Mutating an antibody Fv against holo-[acyl-carrier-protein] synthase

The target was holo-[acyl-carrier-protein] synthase from Spirochaetia, possibly a single domain of it.

Target sequence: MIHGIGVDIVHVPEFAAALKEPGTTFFQRYFSRVECDYCEFAPYDQRAYRYAVRYAAKEACLKALDGARIHSPAAFRFEYPEASVCKDEYGRPYFQFHGRLADYVSALQLQSRLSLSHTGDYAIAQVSMECVV

Starting Fv, numbered sequentially along each chain: VH: DVQLQESGPSLVKPSQTLSLTCSVTGDSVSDGLWSWIRKFPGNRLEYMGYVDDGDGIYYNPSLKSRISITRDTSKNQYYLDLNSVTTEDTATYYCANGAGRYWGQGTLVTVSA VL: DIVLTQSPATLSVTPGNSVSLSCRASQSVSNDLHWYQQKSHESPRLLIKFASQSLSGIPSRFSGSGSGTDFTLSINSVETEDFGMYFCQQLMQLPLTFGGGTKLEIK

Folding the sequences together gives this model.
């Protein structure tokens, strides 16, 4: 049973400019250490895209969690590093949840699905949350 | 942590293909960016190219028609093929995660008759 | 191609003293510059990422500074284990390029 669906689109060049801001806490706020290690040792253009699509994934995740809350205020906030984007042995993206978000997802018995894509200057992420009971 | 180990021949004849294997532990070659870098006699480093998880491939233009970088996710390995080698391809060859986050130990490949 | 020029080519130092190594880029690389150490018979080791960011497991005596075209690696109170080659690398533009290196040796 679908609990919710989220989508987010990021304009990579505008996102990339934020990554170069001196003294930024942006990386600490939005990405796990695993994600930073994955993204930071790539050429600039590849790096900006890799961060952008992961940022979009977290925004889409938030929207998918709110899918059952139509007409209600958002009730749950998570620190974005708690929704860490990983790849399986075949390169398929998925979430690994941590901290309070992991407890919340487990309590609601949710299973996530994640898909990522990009073209030109844009990166997109789609998340579905499915109740397994 | 990520560990990388190069393997392959230490001696290759001119005009042959140099083929090297990088074996990876502690991470999956299906994820991230995986590079080959070489160091010539005289300490000059050259970035050769990469394969990434989006089927993206990059080859240094200085090598473009001679180089191929591929991977085998079932063995957790990735490979370098360098065609039509000359004595100027004599170098220590390194595999690396990303553009240099983690490096293998390096393997010296000599090209001579 | 972005050329990275390292100076000096060789730097002789007495252990306990501090040194600075220079890397200059032929065009701006913003903060996309990394520093590596390579000791004899070893592979390169990442010391400093993004011009000035430290890494876990790297002694605090290593620090980096600079942005754009001029970068410096500083080693405060050099230890005998610090002797070897030091390289800079830029990730701003393909092809990725390295500097020619600075050899740090005992005086």
């Amino acid at each position: 049973m679908i609990h919710g669906i989220g989508v987010d689109i990021v304009h990579v060049p505008e996102f990339a400019a934020a990554l170069k801001e001196p003294g930024t806490t942006f990386f600490q706020r939005y990405f796990s250490r695993v994600e930073c290690d994955y993204c930071e040792f790539a050429p600039y253009d590849q790096r900006a895209y890799r961060y952008a699509v992961r940022y979009a994934a977290k925004e889409a995740c938030l929207k998918a969690l709110d899918g059952a809350r139509i007409h209600s205020p958002a009730a749950f906030r998570f620190e974005y590093p708690e929704a860490s984007v990983c790849k399986d042995e075949y390169g398929r993206p998925y979430f690994q949840f941590h901290g309070r978000l992991a407890d919340y997802v487990s309590a609601l018995q949710l299973q996530s699905r994640l898909s990522l894509s990009h073209t030109g200057d844009y990166a997109i992420a789609q998340v579905s949350m499915e109740c397994v009971v | 942590d990520v560990q990388l180990q190069e393997s392959g021949p230490s001696l290759v004849k001119p005009s042959q293909t140099l083929s090297l294997t990088c074996s990876v532990t502690g991470d999956s070659v299906s994820d991230g960016l995986w590079s080959w870098i070489r160091k010539f006699p005289g300490n000059r480093l050259e970035y050769m190219g990469y394969v990434d998880d989006g089927d993206g491939i990059y080859y240094n233009p200085s090598l473009k028609s001679r180089i191929s970088i591929t991977r085998d996710t079932s063995k957790n390995q990735y490979y370098l093929d360098l065609n039509s080698v000359t004595t100027e391809d004599t170098a220590t060859y390194y595999c690396a995660n990303g553009a240099g986050r983690y490096w293998g130990q390096g393997t010296l490949v000599t090209v001579s008759a | 191609d972005i050329v990275l020029t390292q100076s000096p080519a060789t730097l002789s130092v007495t252990p306990g003293n501090s040194v600075s190594l220079s890397c200059r880029a032929s065009q701006s690389v913003s903060n996309d510059l990394h520093w590596y150490q390579q000791k004899s018979h070893e592979s390169p080791r990442l010391l400093i990422k993004f011009a000035s960011q430290s890494l876990s497991g790297i002694p605090s005596r290593f620090s980096g500074s600079g942005s754009g075209t001029d970068f410096t690696l500083s080693i405060n109170s050099v230890e005998t284990e610090d002797f070897g080659m030091y390289f800079c690398q830029q990730l701003m533009q393909l092809p990725l390029t390295f500097g020619g290196g600075t050899k740090l040796e005992i005086k």

All structures and outcomes below are computed predictions, and none was tested experimentally.

The first mutant, heavy Gly32Trp in CDR-H1, was predicted to bind the target better. Glycine, having no side chain, had only grazed target Tyr38 and Arg50. Tryptophan packed against target Glu35, Tyr38, Cys39 and Arg54, so its broad ring probably covered helical surface that had been left unused. Heavy Asn97 and Ala99 also gained packing on the target, while light Asn31 and Asp32 lost their polar contacts with target Lys20. This mutant became the best design so far.

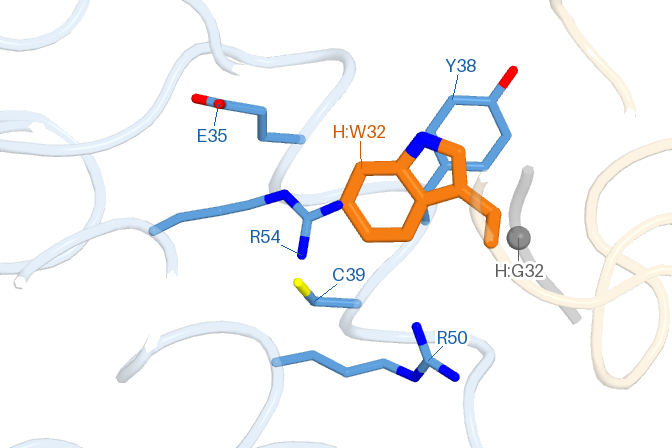
Heavy Gly32Trp beside target Glu35, Tyr38, Cys39, Arg50 and Arg54, with the old residue in gray, the new one in orange and the target's residues in blue. Each close-up shows one of several predicted models, with close polar atoms joined by dashes; the text goes by what most predictions agree on, which may be fewer bonds.

Swapping in light Leu96Tyr, in CDR-L3, left the Fv a far weaker binder in the prediction. Leucine had rested against target Pro43, but with tyrosine no reliable complex could be modelled. There were thus no new contacts to inspect, though a plausible inference is that the long, rigid ring did not fit beside the proline. Leucine was kept.

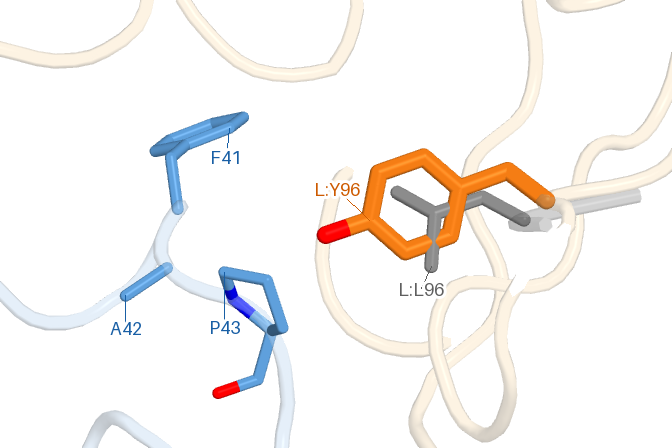
Light Leu96Tyr near target Phe41, Ala42 and Pro43.

With light Leu94Phe, in the same loop, the complex was expected to form less readily. Leucine had packed on target Pro43, and phenylalanine reached both Pro43 and Asp45. The Fv shifted on the target, however: heavy Asp31 and Trp32 gained hydrogen bonds, while heavy Asp27 lost its hold on target Tyr38 and heavy Ser30 its bond to the backbone of target Asp88. The shift may have been costly, as may a nonpolar ring lying against a carboxylate. The mutation was dropped.

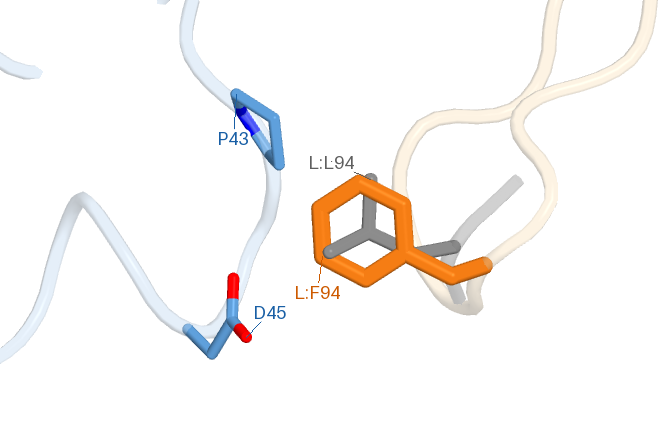
Light Leu94Phe with target Pro43 and Asp45, the old binder laid onto the new pose.

Given heavy Leu33Ile/Ala99Ser, the Fv was predicted to bind far worse. Leu33 in CDR-H1 had packed on target Ala42 and Arg50, while Ala99 in CDR-H3 had packed on target Phe41 and made a backbone-to-backbone hydrogen bond with it. The mutant had no dependable pose. Isoleucine branches closer to the backbone and serine adds a polar hydroxyl, so either might have disturbed this close packing, but their effects could not be separated. Neither was kept.

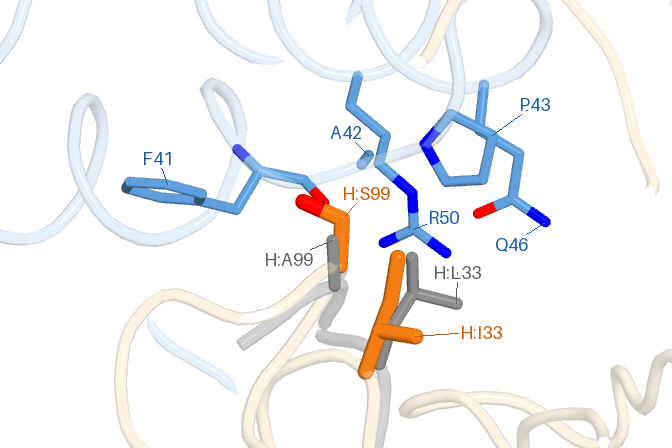
Heavy Leu33Ile/Ala99Ser near target Phe41, Ala42, Pro43, Gln46 and Arg50.

Swapping in light Leu94Tyr left the Fv about as good a binder, by prediction. Tyrosine preserved leucine's packing on target Pro43, extended it to Asp45 and hydrogen-bonded to that aspartate. Heavy Tyr50 also came to lie against Pro43. Since tyrosine differs from phenylalanine only by a hydroxyl, giving the carboxylate a partner probably offset the cost of a ring here. With no net gain, leucine stayed.

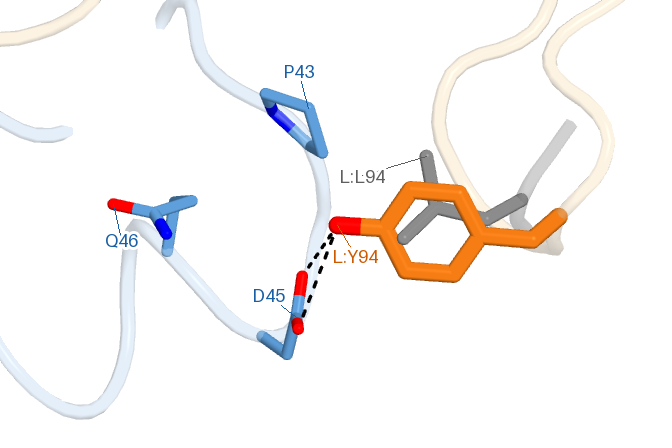
Light Leu94Tyr with target Pro43, Asp45 and Gln46, the old binder laid onto the new pose.

When the Fv underwent heavy Asp31Thr/Trp32Phe, its complex was expected to form more readily. Threonine retained aspartate's packing on target Lys87 but gave up its salt bridge with target Arg54. Phenylalanine stayed on target Tyr38 and exchanged Glu35, Cys39 and Arg54 for Phe41, Ala42 and Arg50, suggesting that the smaller ring settled nearer the hydrophobic center of the site. Heavy Ser28 gained packing and a hydrogen bond with target Glu89, and heavy Ser30 packed on target Tyr90. Among the losses were Ser30's bond to target Asp88 and heavy Asp52's salt bridge with target Arg50. Neither mutation could be credited alone, and both passed into the new best design so far.

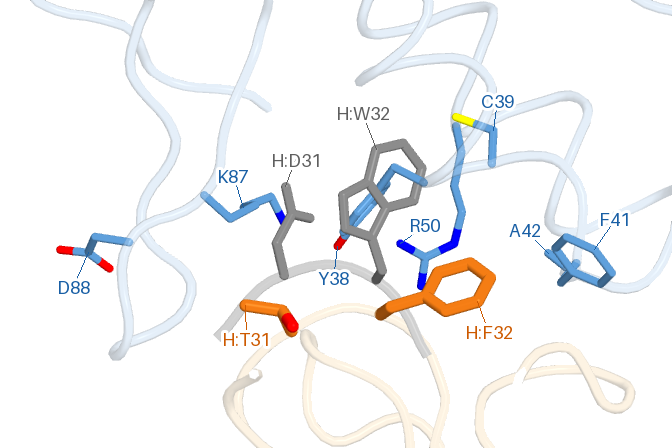
Heavy Asp31Thr/Trp32Phe among target Tyr38, Phe41, Ala42, Arg50 and Lys87.

Given light Ser30Tyr in CDR-L1, the Fv was predicted to bind better. Serine had scarcely reached target Lys20, whereas tyrosine packed against it. An aromatic ring can lie along the hydrocarbon stem of a lysine, which may explain the gain. Heavy Thr31 also picked up packing on target Tyr38. The polar contacts of light Asn31 and Asp32 with Lys20, which had reappeared in the preceding best design, were lost again. The tyrosine was carried forward.

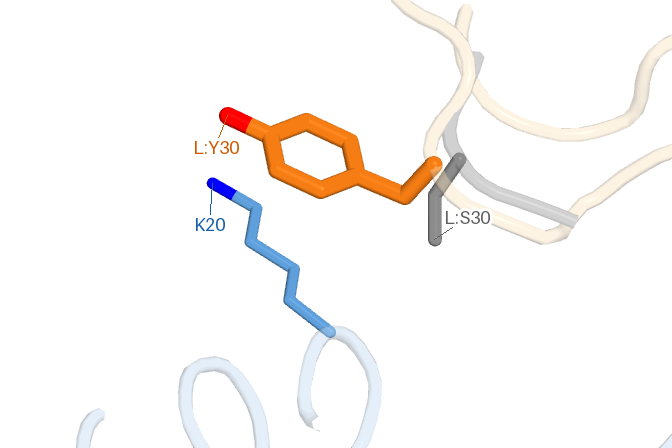
Light Ser30Tyr beside target Lys20.

Swapping in light Leu96Thr left predicted binding about as strong as before. The shorter threonine only brushed target Pro43, where leucine had packed, and heavy Tyr50 gained packing on target Gln46. Together with the earlier tyrosine, this suggested that position 96 tolerated a smaller side chain much more easily than a larger one. Leucine was retained.

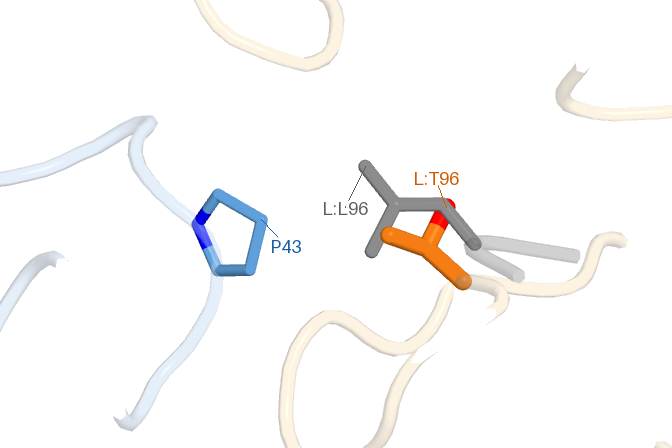
Light Leu96Thr beside target Pro43.

With heavy Phe32Val, the complex was computed to form less readily. Valine still touched target Tyr38 but no longer reached Phe41, Ala42 or Arg50, and heavy Tyr50 lost its hydrogen bond to target Gln46. New packing by heavy Leu33 on target Pro43 and light Tyr36 on target Phe41 did not compensate. Hydrophobic character alone seemed insufficient at position 32, where both glycine and valine lacked the reach of a ring. Phenylalanine stayed.

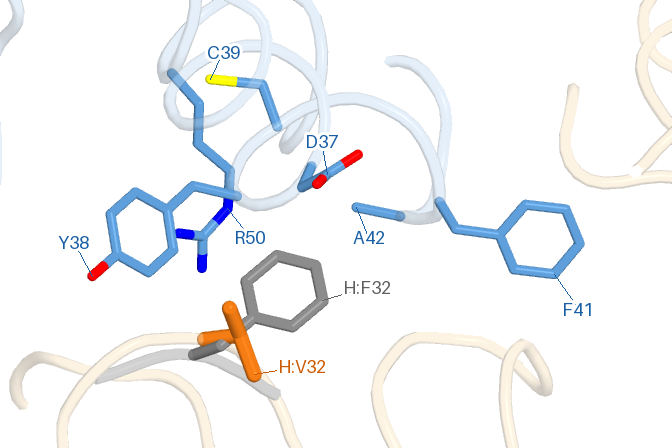
Heavy Phe32Val near target Tyr38, Phe41, Ala42 and Arg50.

Given heavy Asp52Asn in CDR-H2, the Fv was predicted to bind worse. Both residues hydrogen-bonded to target Gln46, and heavy Leu33 even gained packing on target Pro43, so the contacts did not explain the decline. Asparagine has nearly the shape of aspartate without its charge, and attraction to the nearby target Arg50 may have mattered even without a direct salt bridge. Aspartate was kept.

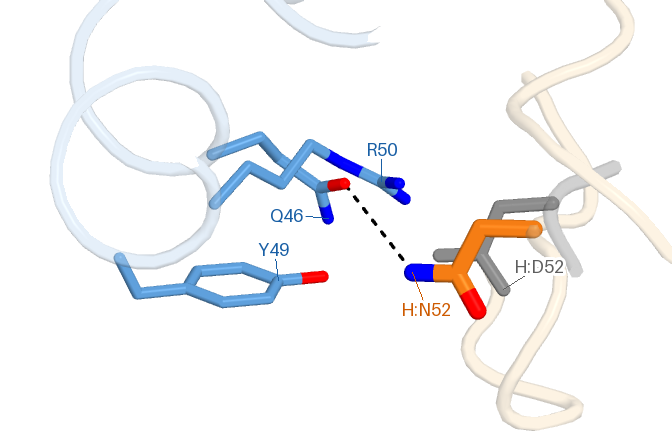
Heavy Asp52Asn near target Gln46, Tyr49 and Arg50.

Swapping in heavy Ala99Val/light Phe50His left the Fv a far weaker predicted binder. Valine preserved alanine's backbone bond to target Phe41 and added packing on Phe41, Ala42 and Pro43. In CDR-L2, histidine kept phenylalanine's contact with target Glu40 but lost that with Arg47. Light Lys49 gained packing on Glu40, while light Leu91 came away from Phe41. Valine may have crowded the center of the site, or histidine may have been a poor neighbor for the arginine; the pairing left this unresolved. Both were discarded.

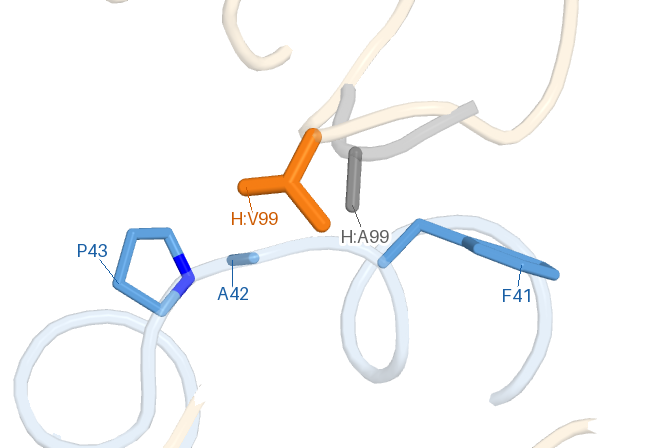
Heavy Ala99Val beside target Phe41, Ala42 and Pro43.

When the Fv underwent heavy Leu33Tyr/Arg101Leu, its complex was expected to form much less readily. Leu33 had sat against target Ala42, and Arg101 in CDR-H3 had packed on target Asp37 and Phe41 while forming a salt bridge with the aspartate. No trustworthy pose emerged. Leucine could not replace that charge pair, and tyrosine may have been too bulky, but either or both could have been responsible. Neither was carried forward.

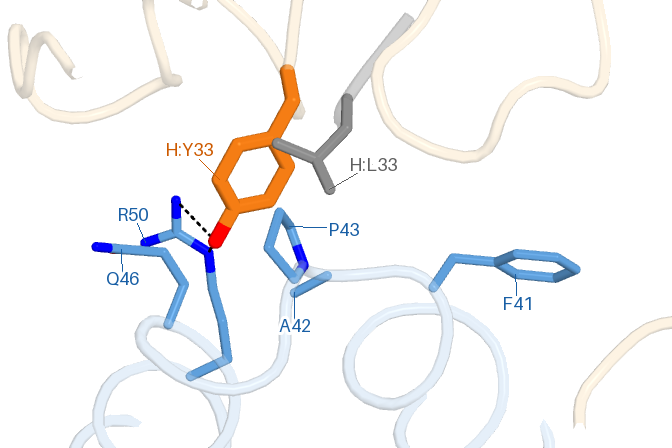
Heavy Leu33Tyr near target Phe41, Ala42, Pro43, Gln46 and Arg50.

Given heavy Asp52Glu/light Leu96Phe, the Fv was predicted to bind far worse. Asp52 had hydrogen-bonded to target Gln46 and Leu96 had packed on target Pro43, but the mutant could not be placed on the target with confidence. The result echoed light Leu96Tyr and was consistent with too little room for a ring there, although the longer glutamate may also have contributed. Both mutations were set aside.

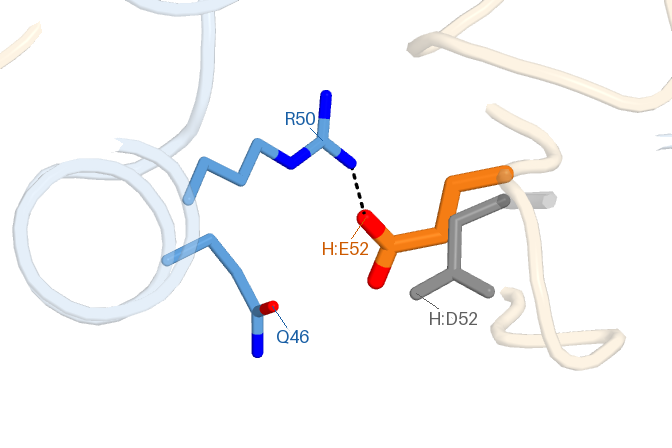
Heavy Asp52Glu near target Gln46 and Arg50.

Swapping in light Tyr30Gly left the Fv a weaker binder in the model. Tyrosine's packing on target Lys20 disappeared, and glycine made no lasting contact. Light Asp32 regained its salt bridge with Lys20 and heavy Tyr50 packed on target Gln46, without making up the difference. As with serine, the ring appeared to be worth more than that salt bridge, so tyrosine stayed.

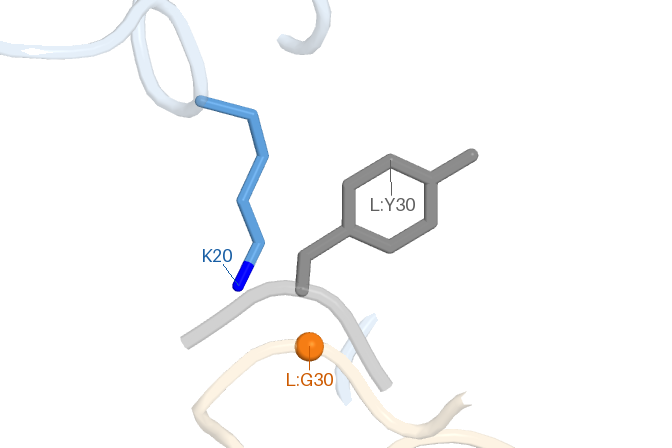
Light Tyr30Gly beside target Lys20.

The best design overall carried heavy Asp31Thr/Gly32Phe and light Ser30Tyr. It was predicted to bind far better than the starting Fv, with a confidently modelled interface.

Final sequence: VH: DVQLQESGPSLVKPSQTLSLTCSVTGDSVSTFLWSWIRKFPGNRLEYMGYVDDGDGIYYNPSLKSRISITRDTSKNQYYLDLNSVTTEDTATYYCANGAGRYWGQGTLVTVSA VL: DIVLTQSPATLSVTPGNSVSLSCRASQSVYNDLHWYQQKSHESPRLLIKFASQSLSGIPSRFSGSGSGTDFTLSINSVETEDFGMYFCQQLMQLPLTFGGGTKLEIK

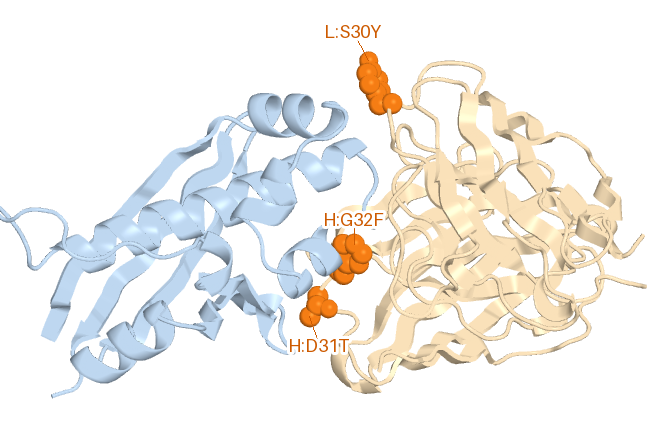
The final complex, with the target in pale blue, the Fv in pale orange and the side chains that differ from the start as orange spheres.

The predictions favored a binder that enclosed target Phe41, Ala42 and Pro43 in well-fitting, largely nonpolar side chains. Heavy Leu33 and Ala99 and light His34, Leu46, Leu91, Leu94 and Leu96 lined this center, with backbone hydrogen bonds from heavy Ala99 to target Phe41 and from light Leu91 to target Tyr44. Aromatic rings were favored at heavy 32, against target Tyr38 and its neighbors, and at light 30, against target Lys20. Heavy 52 preferred aspartate near target Gln46 and Arg50. The final design also kept salt bridges from heavy Asp53 to target Arg50 and Lys87, heavy Arg101 to target Asp37, light Asp32 to target Arg47 and light Lys49 to target Glu40, although none was tested alone.

The predictions argued against small residues at heavy 32 or light 30, a ring at light 96, a ring lacking a hydroxyl at light 94, and loss of the charge at heavy 52. Mutations at heavy 33, 99 and 101 and light 50 fared badly, but only in pairs, so those positions called for caution without being proven essential.